A binder for this site on the Ig-like C2-type domain of human CEACAM7 faces a mixed surface. Its β-strands expose leucine and valine among small hydroxyl side chains, with charged residues in the loops nearby, so the binder has to cover nonpolar patches without stranding polar groups. The binder here is a nanobody, numbered sequentially along its chain rather than by an antibody scheme. All structures and outcomes are computational predictions, untested by experiment.

Target sequence: PKPSITSNNFNPVENKDIVVLTCQPETQNTTYLWWVNNQSLLVSPRLLLSTDNRTLVLLSATKNDIGPYECEIQNPVGASRSDPVTLN

Starting nanobody: QVQLVESGGGSVQAGGSLRLSCAASGSTSSILLMGWFRQAPGKEREGVAALFWDDGRTYYADSVKGRFTVSLDNAKNTVYLQMNSLKPEDTALYYCAAVLEERTYRGVSTYNVYWGQGTQVTVSA

Co-folded model of the target and the binder:
Amino acid sequence: PKPSITSNNFNPVENKDIVVLTCQPETQNTTYLWWVNNQSLLVSPRLLLSTDNRTLVLLSATKNDIGPYECEIQNPVGASRSDPVTLN
Amino acid sequence: QVQLVESGGGSVQAGGSLRLSCAASGSTSSILLMGWFRQAPGKEREGVAALFWDDGRTYYADSVKGRFTVSLDNAKNTVYLQMNSLKPEDTALYYCAAVLEERTYRGVSTYNVYWGQGTQVTVSA
Repeated sequence: PKPSITSNNFNPVENKDIVVLTCQPETQNTTYLWWVNNQSLLVSPRLLLSTDNRTLVLLSATKNDIGPYECEIQNPVGASRSDPVTLN
Repeated sequence: QVQLVESGGGSVQAGGSLRLSCAASGSTSSILLMGWFRQAPGKEREGVAALFWDDGRTYYADSVKGRFTVSLDNAKNTVYLQMNSLKPEDTALYYCAAVLEERTYRGVSTYNVYWGQGTQVTVSA
């Protein structure tokens, strides 16, 4: 089934709030990939991935971090990508 | 559900060193990541360093790489920021933050962010 993205805060205060995005649900034997602004994710000091790549942490949200964000699960059977989400 | 207490701030001359501490209490088993942030007068708050609780991975802002080191003492639930080769532009109020993973019903996780009160670091020329 298609994954979904949840967040602790879809309306962050610019330059103050930490935003956490999570690809749900947790599944076994899968690879998690992220897409930001229609490009594959580039990790940076502001934009970090958890060890299992399922959780994306934005340390300081800016207006350039609106998205869209998408996550994709891949396993031996196939791949499935979430609907996009944006931050306000 | 955690409380964060920073300590170790103070005044030093350029080139000096300080070590900040952030002690966490409460539901510390749920911590995903702890980080250090700073805000100088008239500037936006910026991330300085972060540490993932599970494997100890660390990340640093470019402005502090090579000078600052973040580390964890699991026994004390305390994260440290060792600041070496301090410059006047490092002057700021330094905050500790923690990101906690809180599972909800049916396996969906939510995350909450907790902040400390801040500790002042002043670096004179």

At the start, the binder's framework and CDR3 gather around target Ile18, its CDR2 meets the target from Leu48 to Thr51, and CDR3 also runs past target Val20, Thr22 and Gln24. Each round makes substitutions in the parent sequence, the best design so far, and is compared with it.

## Round 1: L32K

Binder Leu32, in CDR1, only grazes target Ser50, Thr55 and Val57. With L32K the design ranks lower and is dropped. The model cannot place this binder with confidence, so there are no new contacts to read. A charge may be costly beside these neutral side chains.

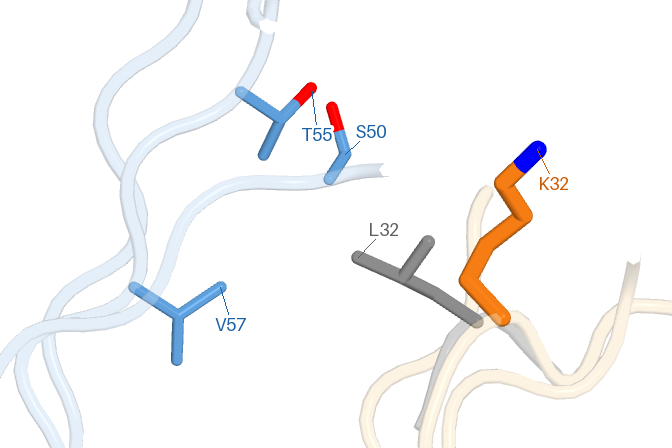
L32K beside target Ser50, Thr55 and Val57, with the old side chain gray, the new one orange and target residues blue. Here and below, any dashes link polar atoms that lie close in one sampled model; the discussion ignores those that don't recur across predictions.

## Round 2: L32H and R103Y

L32H replaces the same leucine, while R103Y removes a CDR3 arginine that forms a salt bridge with target Glu26 but lies near the like-charged target Arg54. The ranking is about the same, and the parent stays. His32 hydrogen-bonds to target Thr55 as binder Tyr111 stops doing so, and Tyr103 finds no lasting partner. Gains and losses may cancel.

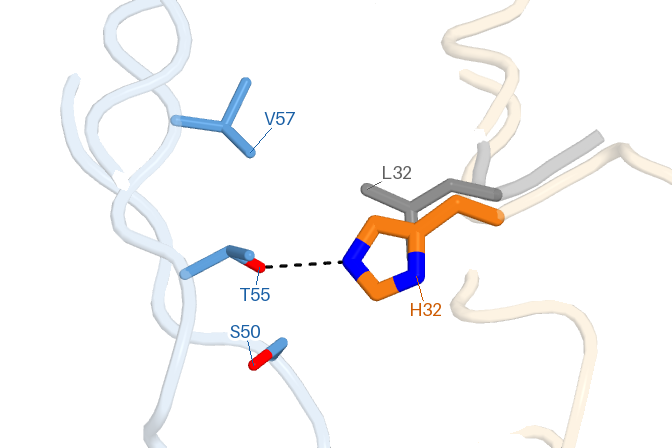
L32H with target Ser50, Thr55 and Val57.

## Round 3: V108R

Binder Val108, in CDR3, rests against target Gln24. V108R leaves the ranking essentially unchanged and is not kept. Arginine lies against the same glutamine, its extra length and charge apparently adding nothing.

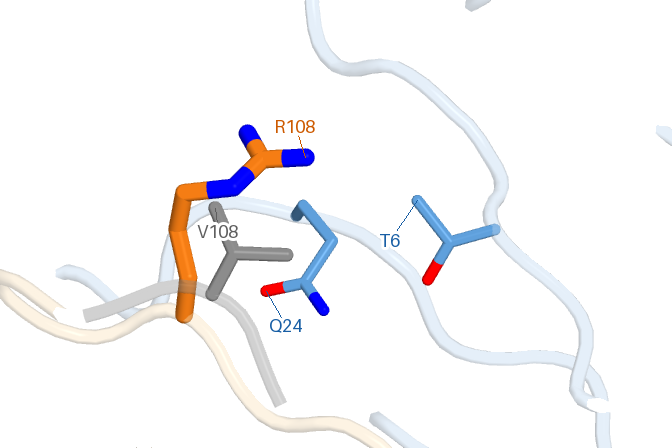
V108R with target Thr6 and Gln24.

## Round 4: D55Q and V108T

D55Q alters a CDR2 aspartate hydrogen-bonded to target Thr51, and V108T alters the valine against target Gln24. The pair ranks level with the parent, which stays. Neither new side chain holds a contact. Other hydrogen bonds disappear too, but binder Tyr59 gains one to the backbone of target Leu49 and binder Tyr111 trades target Thr55 for Thr22, perhaps compensating.

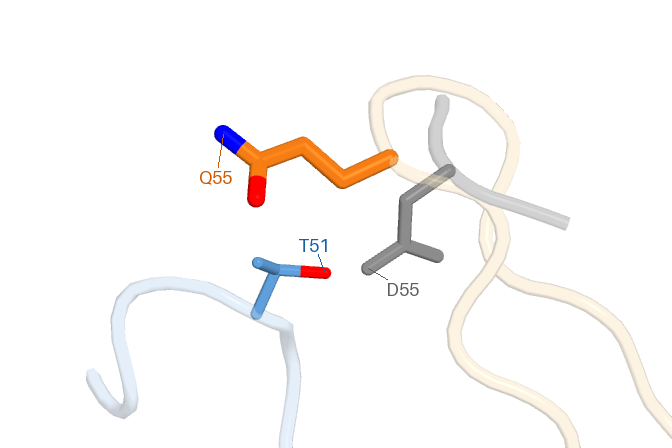
D55Q with target Thr51.

## Round 5: S109L and V113I

Both substitutions are in CDR3, where Ser109 hydrogen-bonds through its backbone to target Gln24 and Val113 leans on target Ile18. S109L with V113I ranks no differently and is set aside. Leu109 lacks that bond and only brushes target Gln24, Glu26 and Arg54, while Ile113 does what valine did. Binder Arg103 no longer sits near target Arg54, which may offset the loss.

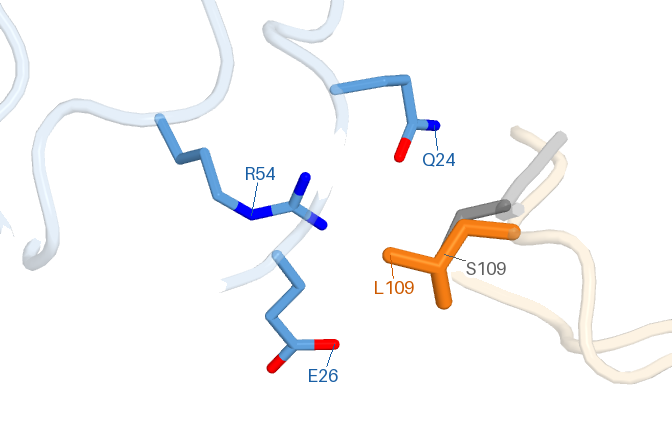
S109L with target Gln24, Glu26 and Arg54.

## Round 6: G107S and Y111L

G107S changes a CDR3 glycine that hardly reaches target Gln24. Y111L removes a ring that covers target Val20, Thr22 and Thr55 and hydrogen-bonds to the last. Again the ranking holds steady, as does the parent. Leu111 retains only Val20, but Ser107 settles against target Glu26 with a backbone-to-backbone hydrogen bond, plausibly making up the difference.

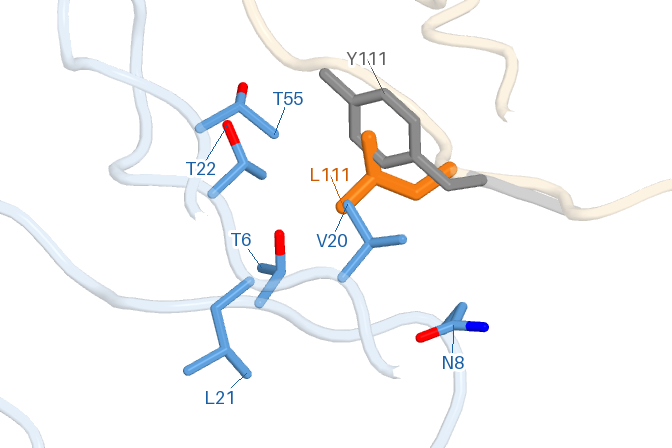
Y111L with target Val20, Thr22 and Thr55.

## Round 7: V108Y

V108Y puts an aromatic ring in place of the valine touching target Gln24. This design ranks higher and becomes the parent. Tyr108 spans target Gln24 and Pro25, and binder Gly107 gains a backbone-to-backbone hydrogen bond with target Glu26. Flat rings sit well against proline, and this one probably steadies the loop along the target.

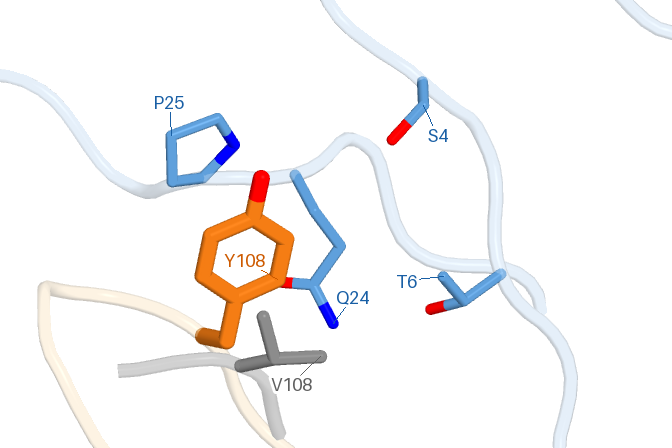
V108Y with target Ser4, Thr6, Gln24 and Pro25.

## Round 8: G107N and S109G

Binder Gly107 now bonds to the backbone of target Glu26, and binder Ser109 bonds to target Gln24 through its backbone and also to target Arg54. Together, G107N and S109G rank lower and are discarded. The backbone bonds survive, but the link from position 109 to Arg54 goes. That loss, a more flexible loop or the asparagine could each be responsible.

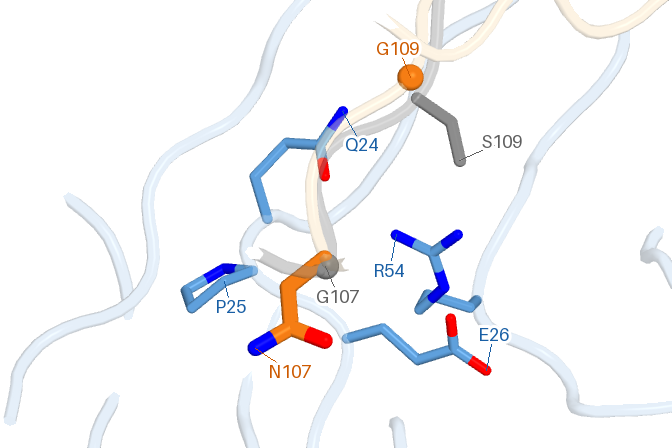
G107N and S109G with target Gln24, Pro25, Glu26 and Arg54.

## Round 9: S109F and Y111H

S109F replaces the serine bonded to target Gln24 and Arg54, and Y111H replaces the tyrosine over target Val20, Thr22 and Thr55. The result ranks higher, and both substitutions are carried forward. Phe109 keeps the backbone bond and lies across target Glu26 and Arg54. His111 stays against Val20 and Thr22 and hydrogen-bonds to Thr22, while binder Glu101 takes over the bond to Thr55. The smaller polar ring may suit these threonines, though neither substitution is tested alone.

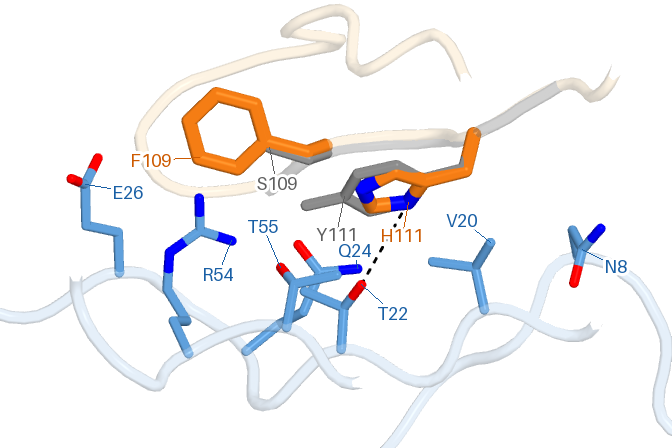
Y111H and S109F with target Val20, Thr22, Gln24, Glu26, Arg54 and Thr55.

## Round 10: Y59F

Binder Tyr59, in CDR2, contacts target Val43 and Leu48. Removing its hydroxyl with Y59F makes no real difference to the ranking, so tyrosine stays. Phe59 loses Val43 but keeps Leu48, suggesting that the ring does most of the work.

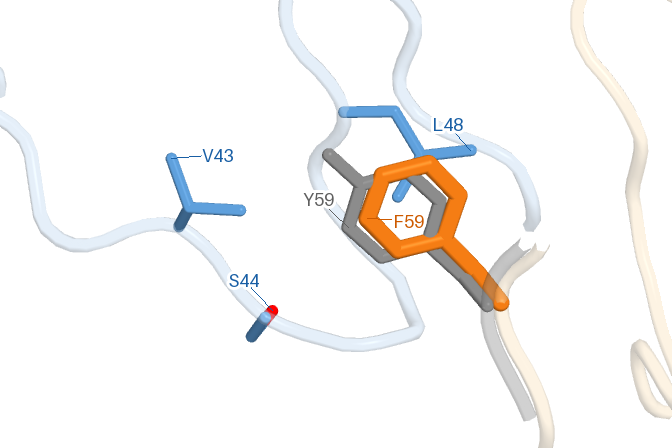
Y59F with target Val43, Ser44 and Leu48.

## Round 11: E101P and R103D

In CDR3, Glu101 forms a salt bridge with target Arg54 and a hydrogen bond with target Thr55, and Arg103 pairs with target Glu26. E101P with R103D ranks far lower and is rejected. Neither new residue engages the target, and binder Gly107 and Tyr108 lose their hold on target Gln24, Pro25 and Glu26. Proline may distort the loop, or aspartate may be repelled by Glu26.

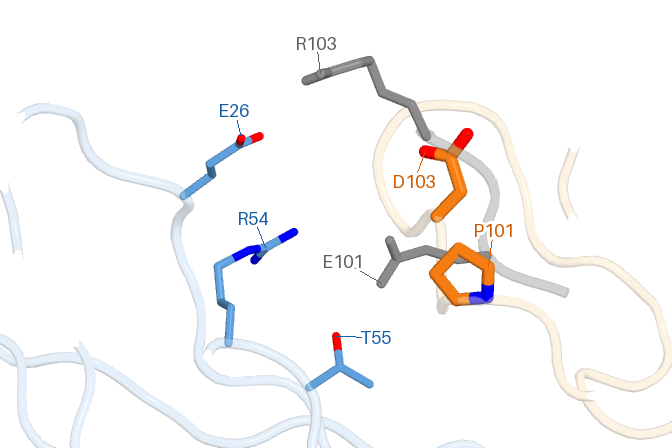
E101P and R103D with target Glu26, Arg54 and Thr55.

## Round 12: E101Q and H111M

E101Q neutralizes the glutamate bonded to target Arg54 and Thr55, and H111M replaces the histidine that touches target Val20 and bonds to Thr22. The variant ranks lower, leaving the parent in place. Gln101 only skims its former partners, and Met111 meets Val20 and Thr55 without a hydrogen bond. The added nonpolar contact seemingly fails to repay the lost polar pairings.

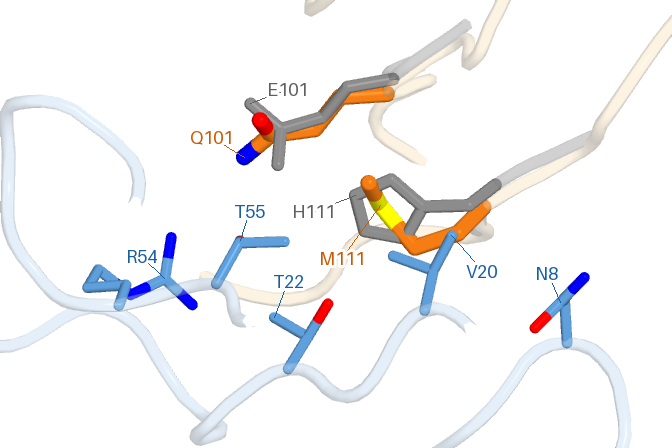
H111M and E101Q with target Val20, Thr22, Arg54 and Thr55.

## Round 13: A97Q

Binder Ala97, at the base of CDR3, makes only glancing contact with target Ile18. A97Q ranks far lower and is not retained. Gln97 presses against Ile18, while the framework residues Phe37 and Trp115 lose contact with it. A polar amide probably disrupts this hydrophobic cluster.

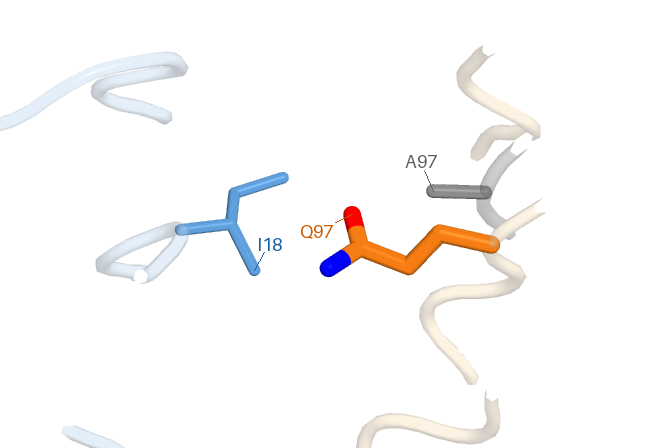
A97Q with target Ile18.

## Round 14: L32E and Y59H

L32E changes the leucine loosely facing target Ser50, Thr55 and Val57, and Y59H changes the tyrosine on target Val43 and Leu48. This combination ranks lower, so the parent stands. Glu32 contacts Thr55, binder Glu101 loses its bond to that threonine, and His59 keeps only Leu48. Charge at position 32 may again be unwelcome, although the histidine could contribute.

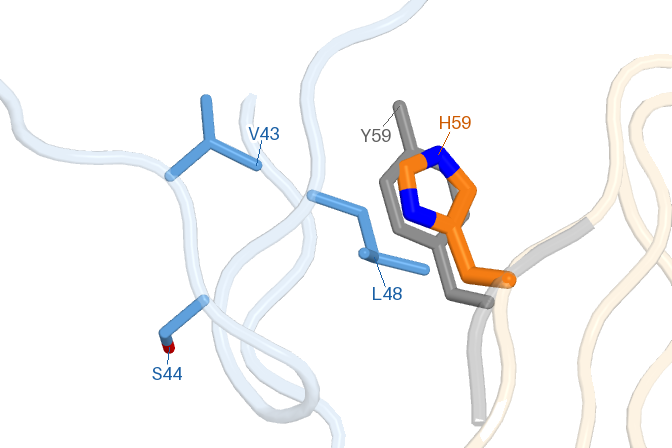
Y59H with target Val43, Ser44 and Leu48.

## Round 15: D54L and Y108W

D54L removes a CDR2 hydrogen bond to target Thr51, and Y108W enlarges the ring lying on target Gln24 and Pro25. The design ranks about even with the parent and is not adopted. Leu54 has no stable contact, while Trp108 covers the same residues as tyrosine. Either ring appears to serve, unless the two substitutions offset each other.

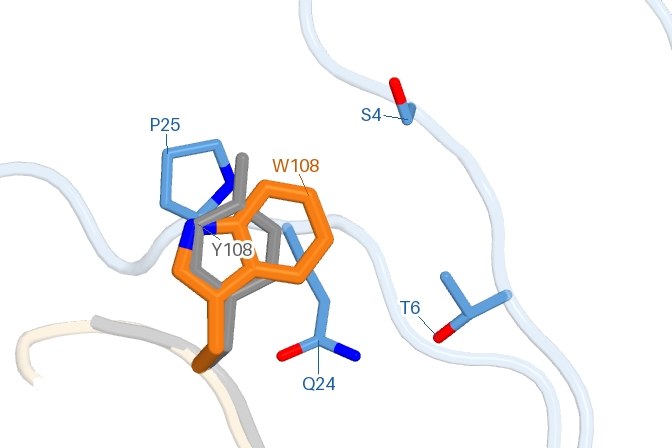
Y108W with target Ser4, Thr6, Gln24 and Pro25.

## Round 16: L32F, E102F and F109T

L32F replaces the leucine near target Ser50, Thr55 and Val57, and E102F replaces a CDR3 glutamate with no persistent contact. F109T removes the ring across target Glu26 and Arg54, at a position whose backbone bonds to target Gln24. The trio ranks higher and becomes the parent.

Phe32 fits against Ser50 and Thr55, Thr109 keeps the backbone bond, and Phe102 remains unengaged. Binder Gly47 gains a backbone hydrogen bond to target Ser60, and binder Tyr59 touches target Pro45 and bonds to its backbone. Meanwhile binder Glu101 loses its salt bridge and hydrogen bond, and binder His111 sits less closely against target Thr22. The nanobody may be reseating slightly, but no single substitution can be credited.

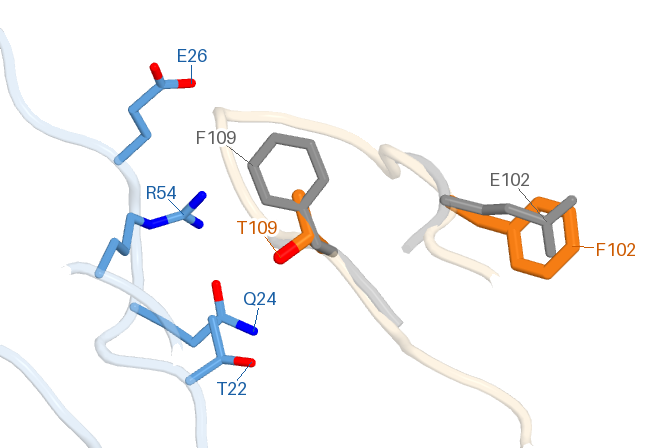
F109T and E102F with target Thr22, Gln24, Glu26 and Arg54.

## Round 17: A97W

A97W puts a large ring in place of the alanine that just reaches target Ile18. The ranking scarcely moves, and alanine stays. Trp97 contacts target Ile18 and Leu59, but the binder's recent links to target Ser60 and Pro45 vanish, possibly cancelling the gain. Since tryptophan is tolerated, glutamine's problem was more likely polarity than size.

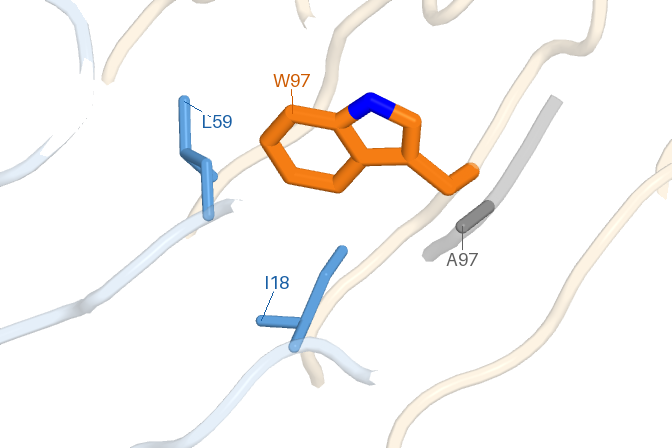
A97W with target Ile18 and Leu59.

## The resulting design

The best design comes from round 16 and differs from the start by L32F, E102F, V108Y, S109T and Y111H. It ranks far higher than the starting nanobody, and its predicted interface is moderately confident.

Final nanobody: QVQLVESGGGSVQAGGSLRLSCAASGSTSSIFLMGWFRQAPGKEREGVAALFWDDGRTYYADSVKGRFTVSLDNAKNTVYLQMNSLKPEDTALYYCAAVLEFRTYRGYTTHNVYWGQGTQVTVSA

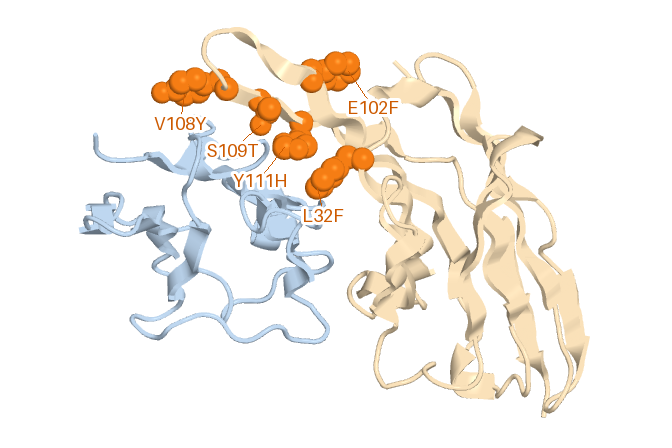
The whole final complex, with the target pale blue, the binder pale orange and side chains that differ from the start as orange spheres.

## What this target wants

The predictions favor a nonpolar cluster around target Ile18, supplied by binder Phe37, Val99, Val113 and Trp115, and rings at binder positions 52 and 59 against target Leu48. Binder Asp54 and Asp55 bond to target Thr51, though each can be replaced within a pair of substitutions at no net cost.

In CDR3, the clearest preference is an aromatic ring at position 108 over target Gln24 and Pro25, flanked by backbone hydrogen bonds from positions 107 and 109. The side chain at 109 can vary. Histidine at 111, bonding to target Thr22, and phenylalanine at 32, against target Ser50 and Thr55, also look favorable, but each arrives with other substitutions.

The predictions argue against charge at binder position 32, a polar amide at 97, and proline at 101 combined with aspartate at 103. Designs with G107N and S109G, or E101Q and H111M, also rank lower. Salt bridges appear optional, since the best design is modelled without them.